# A minibinder against the endoribonuclease YbeY

A helix-borne phenylalanine is the most distinctive residue of this site on YbeY, an endoribonuclease from Pseudomonadota. The site also takes in several strands and a proline-rich loop, and the starting design was a 78-residue minibinder.

Target sequence: MATLEVVVQYALPRRGLPSAATLHRAARAAWRGTGRADVALRVVDADEGLELNRGFRGRDYATNVLSFPAPDLPPMAAGEPRYLGDIVLCAPVLAREAAEQGKSLRAHYSHMVVHGLLHLQGMDHQESGEAEAMEAVERSILAGLGYPDPYQTGSPARDPSAPATGTVPNA

Starting binder sequence: MEIEEELKNFDSFFAYLELLKKNPIFVNRIFKRLGFPHASIKLIKVEKKGEGKNRITLRLIDDDGNEEEISFPITVYI

This is the structural model for those sequences.
């Protein structure tokens, strides 16, 4: 049976943040594989987000989402879910972006979870053709969850993670 | 390798070690599979291979003093 098990961790007070159920729904909607898998979602403050982005990407700022693929280790036991990795969501950054873009927190977090899940499953957005394909998948998943298109309708096939300020190349 | 550079690398990866230690999937799945379900984790090396691309080396040490070293590439995405 194809299932995604999701663990949600809040590394800061949960008041005003999307519920774990909201994040679960987004992650499960983005699961496109076969068999059993699991993923950890972690919602962090700006300090932890900064430390992770600085350490791994050499950037001296917190970013909205970071996806950490699972270590490539010895084969799993029979019947054990495949560990995809971790998705880290920076709450202050996502709150600011949602406000700036006129998006609900639920929609913006759900988009970031979907985006991260697609990365952990091997999708990329470095080339324009790849960006168009990833955007299409993201739009379809989010529409099925009842969220509006996170990208402008009729936009060029660009990276689905394009900045909130409009249609731009992917990061 | 300069001591200052090494210290900066360790400081920048403290959050990752906490993420791993607090991730029940990682702890219960990876450590158990390696035979170290109750191990301490020590970061012993970070090799930067480009933007977002790193190789991480951890040492797992159980209560009996048995050690396992795991090394893996990791490409972090935004």
């Amino acid at each position: 049976m194809a299932t995604l098990e999701v663990v949600v961790q809040y590394a800061l007070p949960r008041r005003g943040l999307p519920s774990a159920a909201t994040l679960h729904r987004a992650a499960r909607a983005a699961w496109r594989g076969t068999g059993r898998a699991d993923v950890a979602l972690r919602v962090v403050d700006a300090d932890e987000g900064l430390e992770l982005n600085r350490g791994f990407r050499g950037r001296d700022y917190a970013t909205n989402v970071l996806s950490f693929p699972a270590p490539d280790l010895p084969p799993m036991a029979a019947g054990e879910p495949r560990y995809l990795g971790d998705i880290v969501l920076c709450a202050p950054v996502l709150a600011r972006e949602a406000a700036e873009q006129g998006k609900s927190l639920r929609a913006h977090y759900s988009h970031m979870v979907v985006h991260g899940l697609l990365h952990l499953q091997g999708m990329d957005h470095q080339e324009s053709g790849e960006a168009e394909a990833m955007e299409a998948v993201e739009r379809s998943i989010l529409a099925g969850l009842g969220y509006p298109d996170p990208y402008q309708t009729g936009s060029p096939a660009r990276d689905p993670s394009a900045p909130a300020t409009g249609t731009v190349p992917n990061a | 390798m300069e001591i200052e550079e090494e210290l900066k690398n360790f400081d920048s990866f403290f959050a990752y070690l906490e993420l791993l230690k607090k991730n029940p999937i990682f702890v219960n799945r990876i450590f158990k599979r390696l035979g170290f379900p109750h191990a301490s984790i020590k970061l012993i090396k970070v090799e930067k291979k480009g933007e977002g691309k790193n190789r991480i080396t951890l040492r797992l040490i159980d209560d009996d003093g048995n050690e396992e070293e795991i090394s893996f590439p990791i490409t972090v995405y935004i």

All structures and binding outcomes here were computed, and none was measured. Each mutant was made from the best design so far and compared with it, and its mutations, always in the binder, were kept only if predicted binding improved.

## The helix bearing target Phe56

Gly52 to Asn: a better binder, by prediction. The loop glycine had formed a backbone hydrogen bond with target Phe56, whereas asparagine only grazed Phe56 and Arg57. Binder Glu51 also lost its salt bridge to target Arg57, so the contacts did not explain the gain. Asn52 was carried forward.

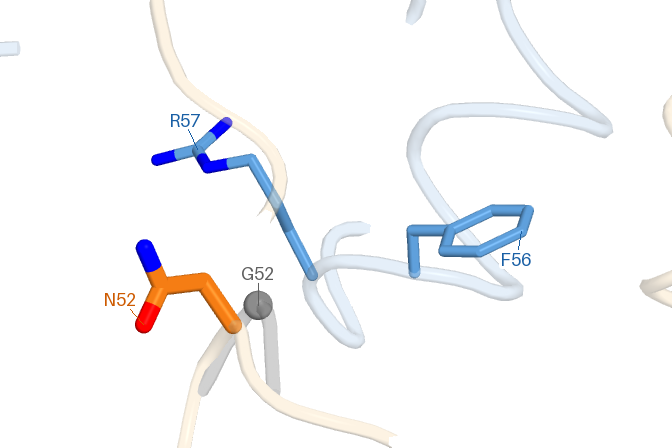
Gly52 to Asn near target Phe56 and Arg57, with the old side chain gray, the new one orange and target residues blue. In every panel, a dashed line is a polar contact in that particular model; some don't hold up in repeat predictions, and the text doesn't count them.

With Ser12 to Ala swapped in, the binder ended up weaker in the model. Serine had brushed target Glu51, Arg54 and Gly55. Alanine settled against Gly55, but binder Phe13 lost that contact and Ile74 left target Phe68, perhaps a poor exchange.

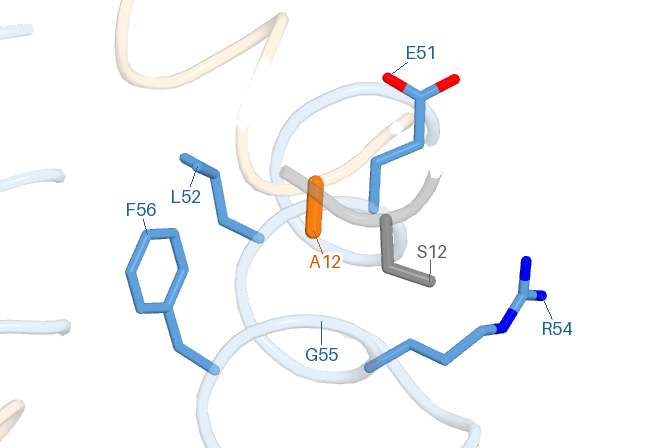
Ser12 to Ala beside target Glu51, Arg54 and Gly55.

Once Asn54 to Met was introduced, the binder became far weaker in the prediction. Asparagine had lightly touched target Gly55 and Phe56, and methionine packed against Phe56. The added packing did not explain the loss, though a small polar side chain may suit this position better.

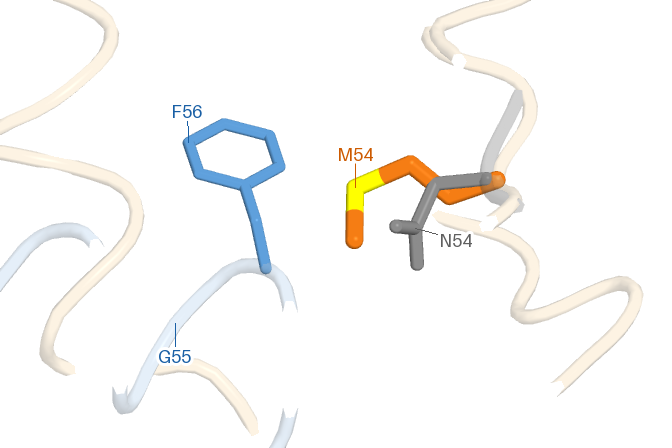
Asn54 to Met beside target Gly55 and Phe56.

The Ala15 to Arg mutant was modelled as a compromised binder. Alanine had rested on target Glu51 and Leu52. Arginine reached Glu48 and formed a salt bridge with Glu51, but left Leu52, and binder Leu19, Ile25 and Arg29 each lost some packing. Its bulk may have unseated the helices.

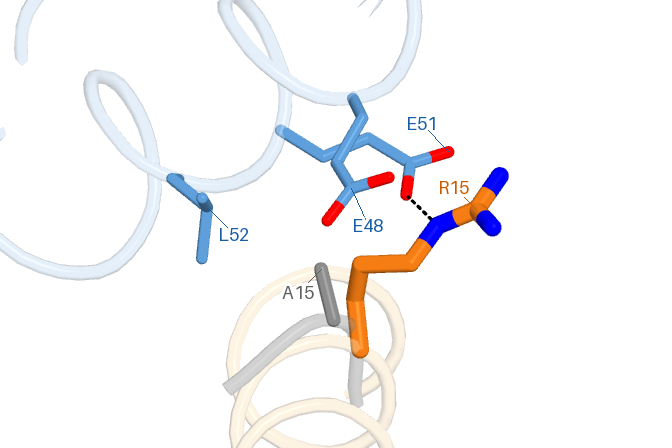
Ala15 to Arg among target Glu48, Glu51 and Leu52.

## The target's strands and their surroundings

Swapped into the best design so far, Ile25 to Val and Val76 to Ala greatly impaired predicted binding. Shortening residue 25 in the second helix gave up target Val39 and Ala40. Shortening residue 76 in the last strand gave up Phe56 and Leu66, while adding Arg57. Either loss of hydrophobic packing could have contributed.

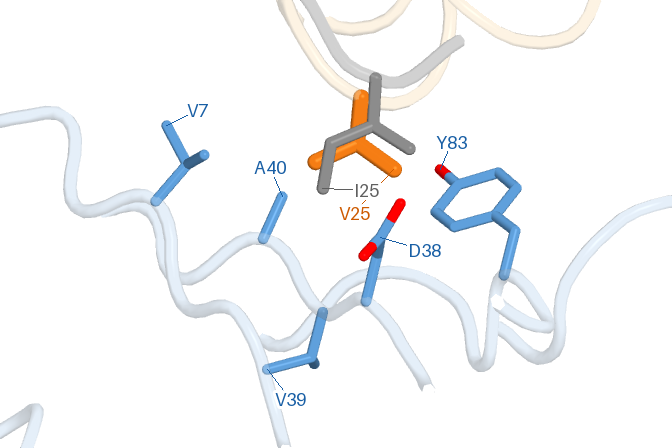
Ile25 to Val against target Val7, Asp38, Val39, Ala40 and Tyr83.

Ile78 to Thr was unfavorable for predicted binding. Both terminal residues lay against target Arg57 and hydrogen-bonded to His115 through their backbone, but threonine lost the bond to His119. A hydroxyl may be poorly suited to this spot.

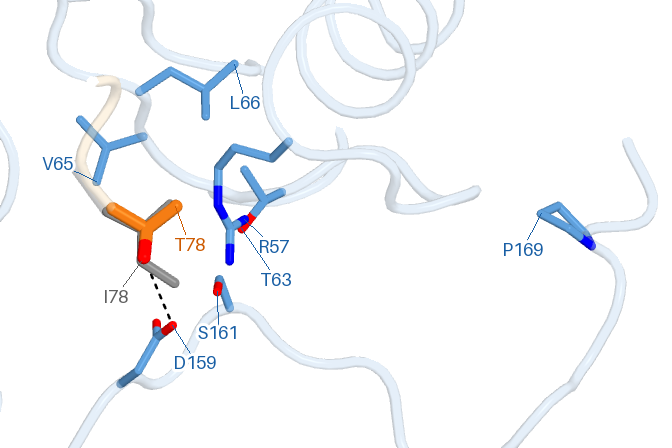
Ile78 to Thr near target Arg57, Thr63, Val65 and Leu66.

Phe13 to Ala: a worse binder in the model. The ring had covered target Gly55 and Phe56, whereas alanine made no lasting contact. Binder Ser12 gained packing and a hydrogen bond at Gly55, apparently too little to replace the aromatic surface.

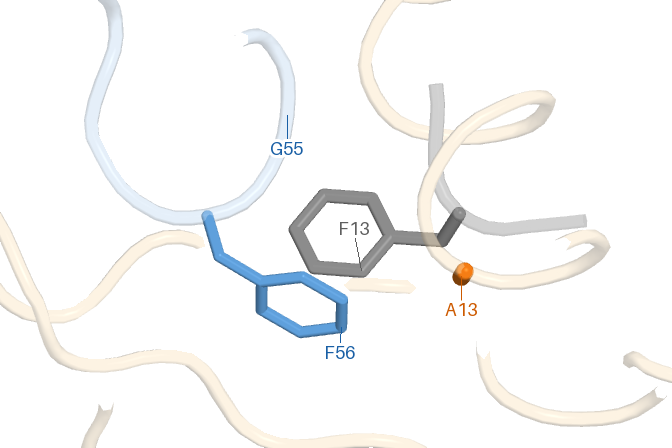
Phe13 to Ala beside target Gly55 and Phe56.

Swapping in Ile25 to Met left a far weaker predicted binder. Methionine kept target Val7, Asp38, Val39 and Ala40 but lost Tyr83, and binder Ile74 came away from target Phe68. A flexible, unbranched chain probably filled this patch less well than isoleucine.

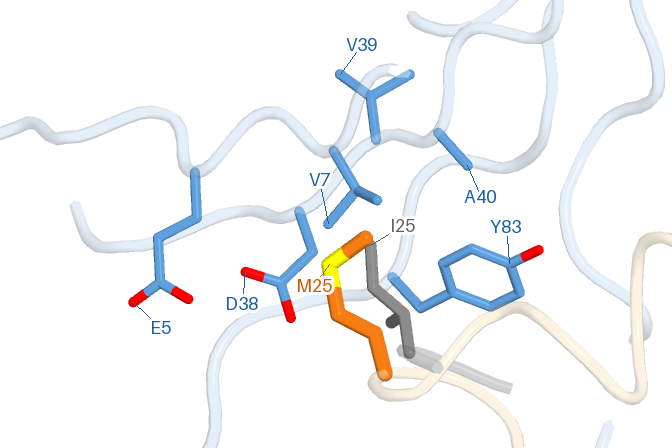
Ile25 to Met among target Val7, Asp38, Val39, Ala40 and Tyr83.

After Leu19 to Met was introduced, the binder became tighter in the prediction. Leucine had packed against target Arg42 and Asp86. Methionine kept both and extended to Phe68 and Val88, suggesting that its length gave access to more hydrophobic surface. Met19 was retained alongside Asn52.

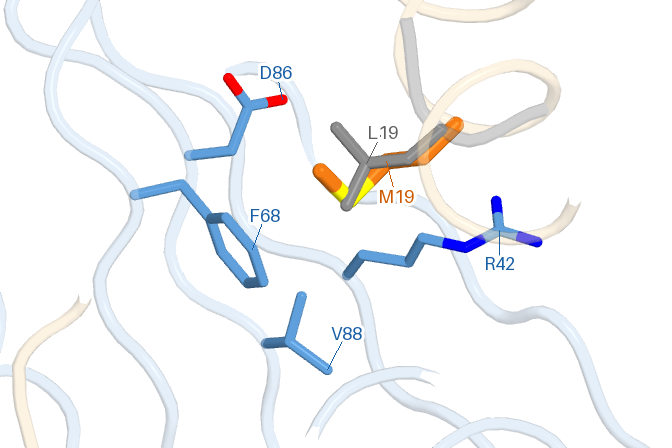
Leu19 to Met among target Arg42, Phe68, Asp86 and Val88.

## The proline-rich loop and neighboring surfaces

The mutant combining Lys53 to His and Phe72 to Met behaved as a severely compromised binder in the model. Residue 53 had no stable target contact in either form, and residue 72 met target Pro71 in both. Aromatic rings stack well on proline, so losing the ring may have mattered, but neither mutation was tested alone.

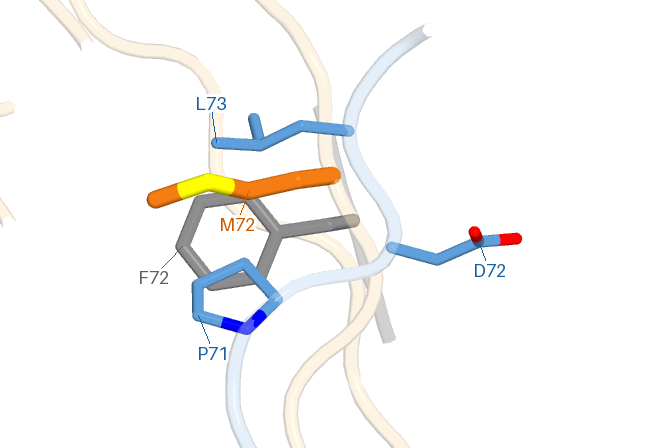
Phe72 to Met beside target Pro71, Asp72 and Leu73.

Placed alone in the best design so far, Ile25 to Val impaired predicted binding. Valine kept target Val7, Asp38 and Tyr83 but fell short of Val39. The penalty was smaller than when it accompanied Val76 to Ala, hinting that the alanine had carried its own cost, although the backgrounds differed.

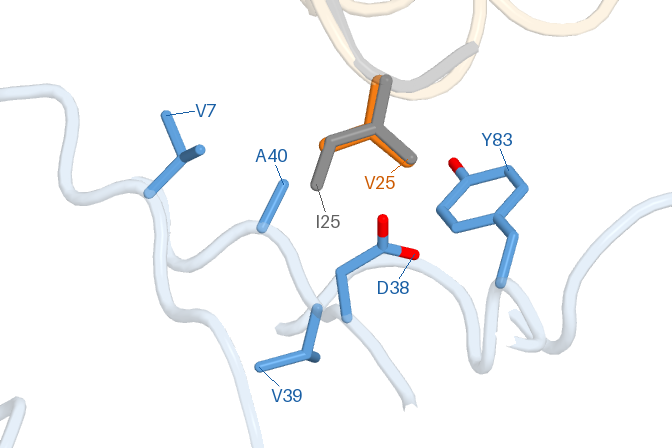
Ile25 to Val near target Val7, Asp38, Val39 and Tyr83.

Phe13 to Ile with Tyr77 to Phe was computed to be unfavorable for binding. Isoleucine, like alanine before it, lost target Gly55 and Phe56. Phe77 preserved the tyrosine's backbone hydrogen bond to target Ser67 and its packing on Pro69 and His119. Position 13 was thus the likelier cause, though it was not isolated.

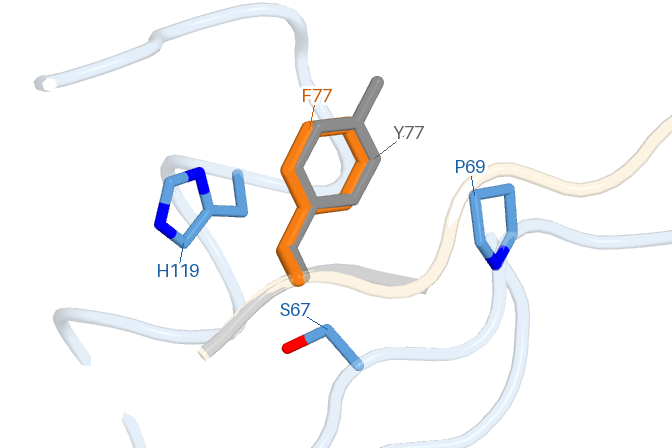
Tyr77 to Phe against target Ser67, Pro69 and His119.

Tyr16 to Met with Asn52 to Gly: a far worse predicted binder. Tyrosine had spanned target Phe56 and Phe68, but methionine reached only Phe56, and binder Phe13, Ala15 and Met19 each lost packing. Gly52 skimmed the target much as asparagine had, but it undid an earlier gain, so both mutations may have contributed.

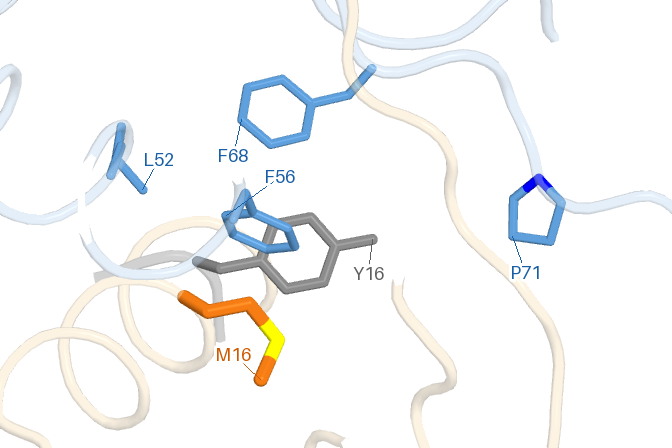
Tyr16 to Met near target Leu52, Phe56, Phe68 and Pro71.

## The edges of the site at target Val7, Arg42 and Arg57

With Pro24 to Gly and Arg29 to Val swapped in, the binder ended up much weaker in the model. Glycine lost the proline's contact with target Val7. Valine touched Tyr83 but gave up the arginine's salt bridges to Asp38 and Glu80 and its hydrogen bond to the Pro81 backbone. The binder shifted on the target, plausibly through either loss.

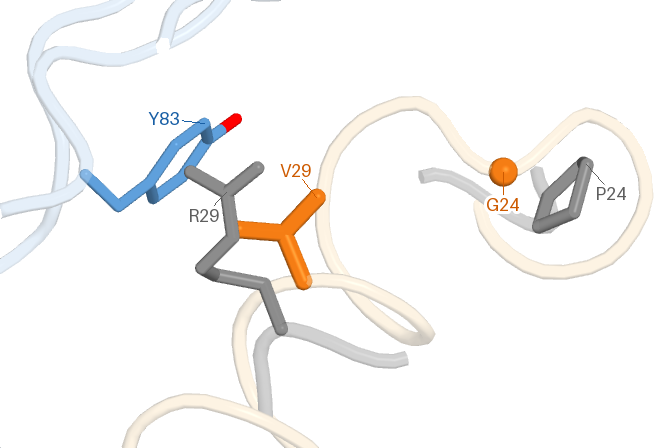
Arg29 to Val and Pro24 to Gly with target Tyr83, the old binder laid onto the new pose.

Once Lys22 to Asp and Ile78 to Val were introduced, the binder was predicted to be tighter. Lysine had sat close to the like charge of target Arg42, whereas aspartate formed a salt bridge with it and kept the backbone hydrogen bond to Gln9. Val78 stayed on target Arg57, and its backbone bonded to His125 as well as His115 and His119. Either could account for the gain, and both were carried forward.

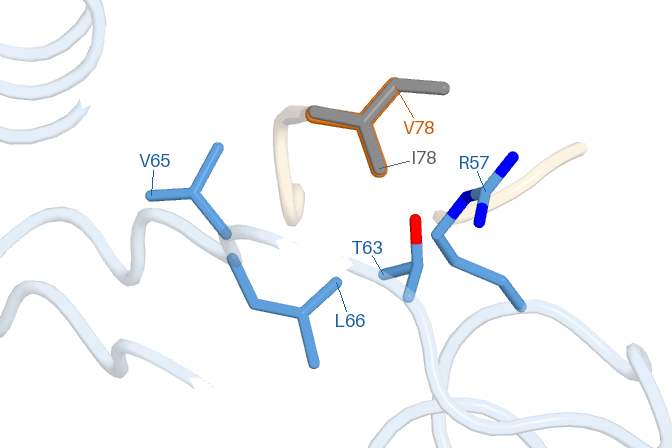
Ile78 to Val near target Arg57, Thr63, Val65 and Leu66.

The Pro24 to Trp mutant was modelled as a badly compromised binder. Despite its size, tryptophan found no lasting contact to replace the proline's packing on target Val7, and binder Phe14 and Ala15 lost backbone hydrogen bonds to target Glu51. Proline may both fit this surface and stabilize the start of its helix.

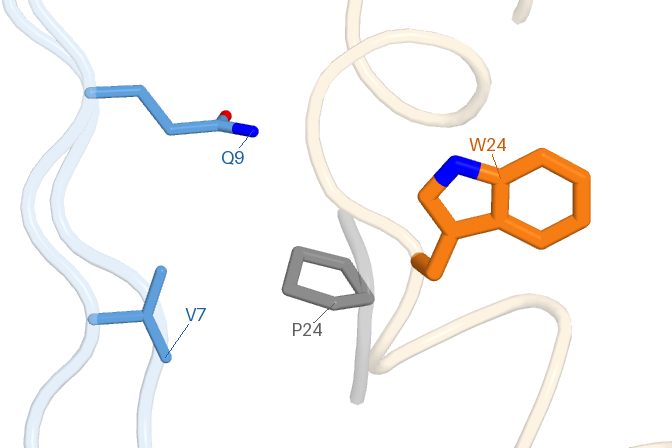
Pro24 to Trp near target Val7 and Gln9.

Added to the best design so far, Glu51 to Arg and Val76 to Phe sharply impaired predicted binding. Binder Glu51 had been in marginal contact with target Arg59, and the arginine, now of like charge, held no contact. Phe76 kept target Phe56 and Phe68 but traded Leu66 for Arg57, as Ala76 had. Repulsion or crowding could have been responsible.

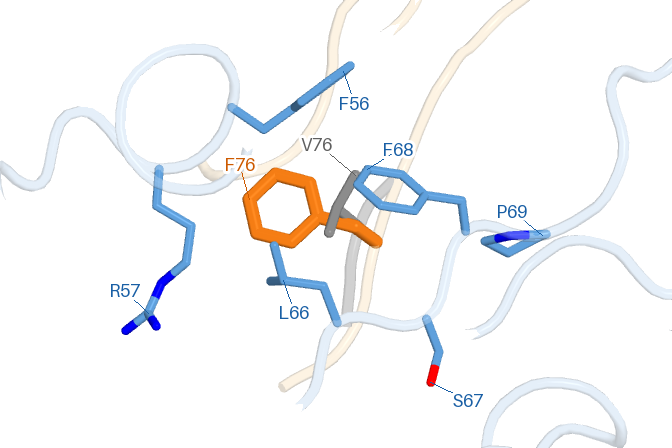
Val76 to Phe among target Phe56, Arg57, Leu66 and Phe68.

Ile25 to Arg was unfavorable for binding in the model. Arginine touched target Val7, Asp38 and Tyr83 but lost Val39 and Ala40, and formed no salt bridge with Asp38. Like valine and methionine, it covered only part of the patch, which suggested that isoleucine's shape mattered.

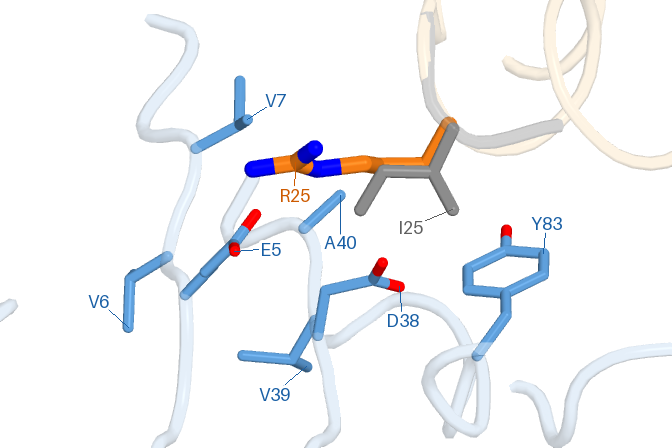
Ile25 to Arg among target Val7, Asp38, Val39, Ala40 and Tyr83.

## What the target asks of a binder

The best design overall carried Leu19 to Met, Lys22 to Asp, Gly52 to Asn and Ile78 to Val. Its predicted binding was far better than that of the starting design, and its interface was modelled with confidence.

Final binder sequence: MEIEEELKNFDSFFAYLEMLKDNPIFVNRIFKRLGFPHASIKLIKVEKKGENKNRITLRLIDDDGNEEEISFPITVYV

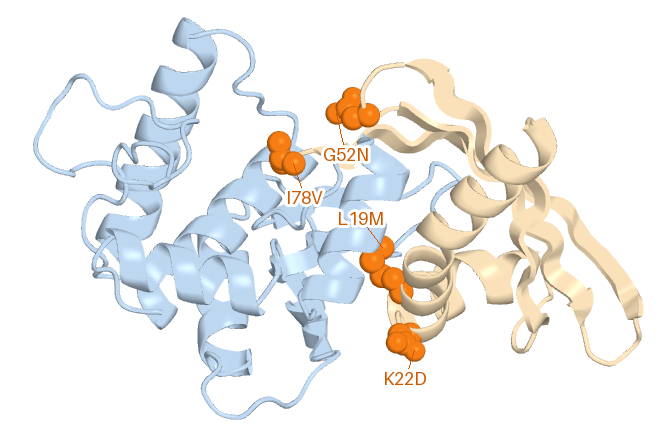
The final complex, with the target pale blue, the binder pale orange and side chains that differ from the start as orange spheres.

The predictions favored hydrophobic cover for target Phe56 and Phe68, supplied by aromatic residues at binder positions 13 and 16, methionine at 19, isoleucine at 74 and valine at 76. Around target Val7 they favored binder Pro24 and, most consistently, Ile25. Binder Phe72 lay on target Pro71, and Tyr77 paired through its backbone with target Ser67.

The favored designs also offered complementary charges: binder Asp22 for target Arg42, and binder Arg29 for target Asp38 and Glu80. Asparagine was preferred at binder positions 52 and 54, and a branched nonpolar residue at 78. The evidence for positions 16, 22, 29, 72 and 76, and for valine at 78, came only from paired mutations.

The predictions argued against bulky replacements at binder positions 15, 24 and 54, alanine at 12, threonine at 78, removing the ring at 13, and making residue 25 shorter, longer or charged. A new salt bridge or packing contact was not enough by itself, particularly when established contacts were lost with it.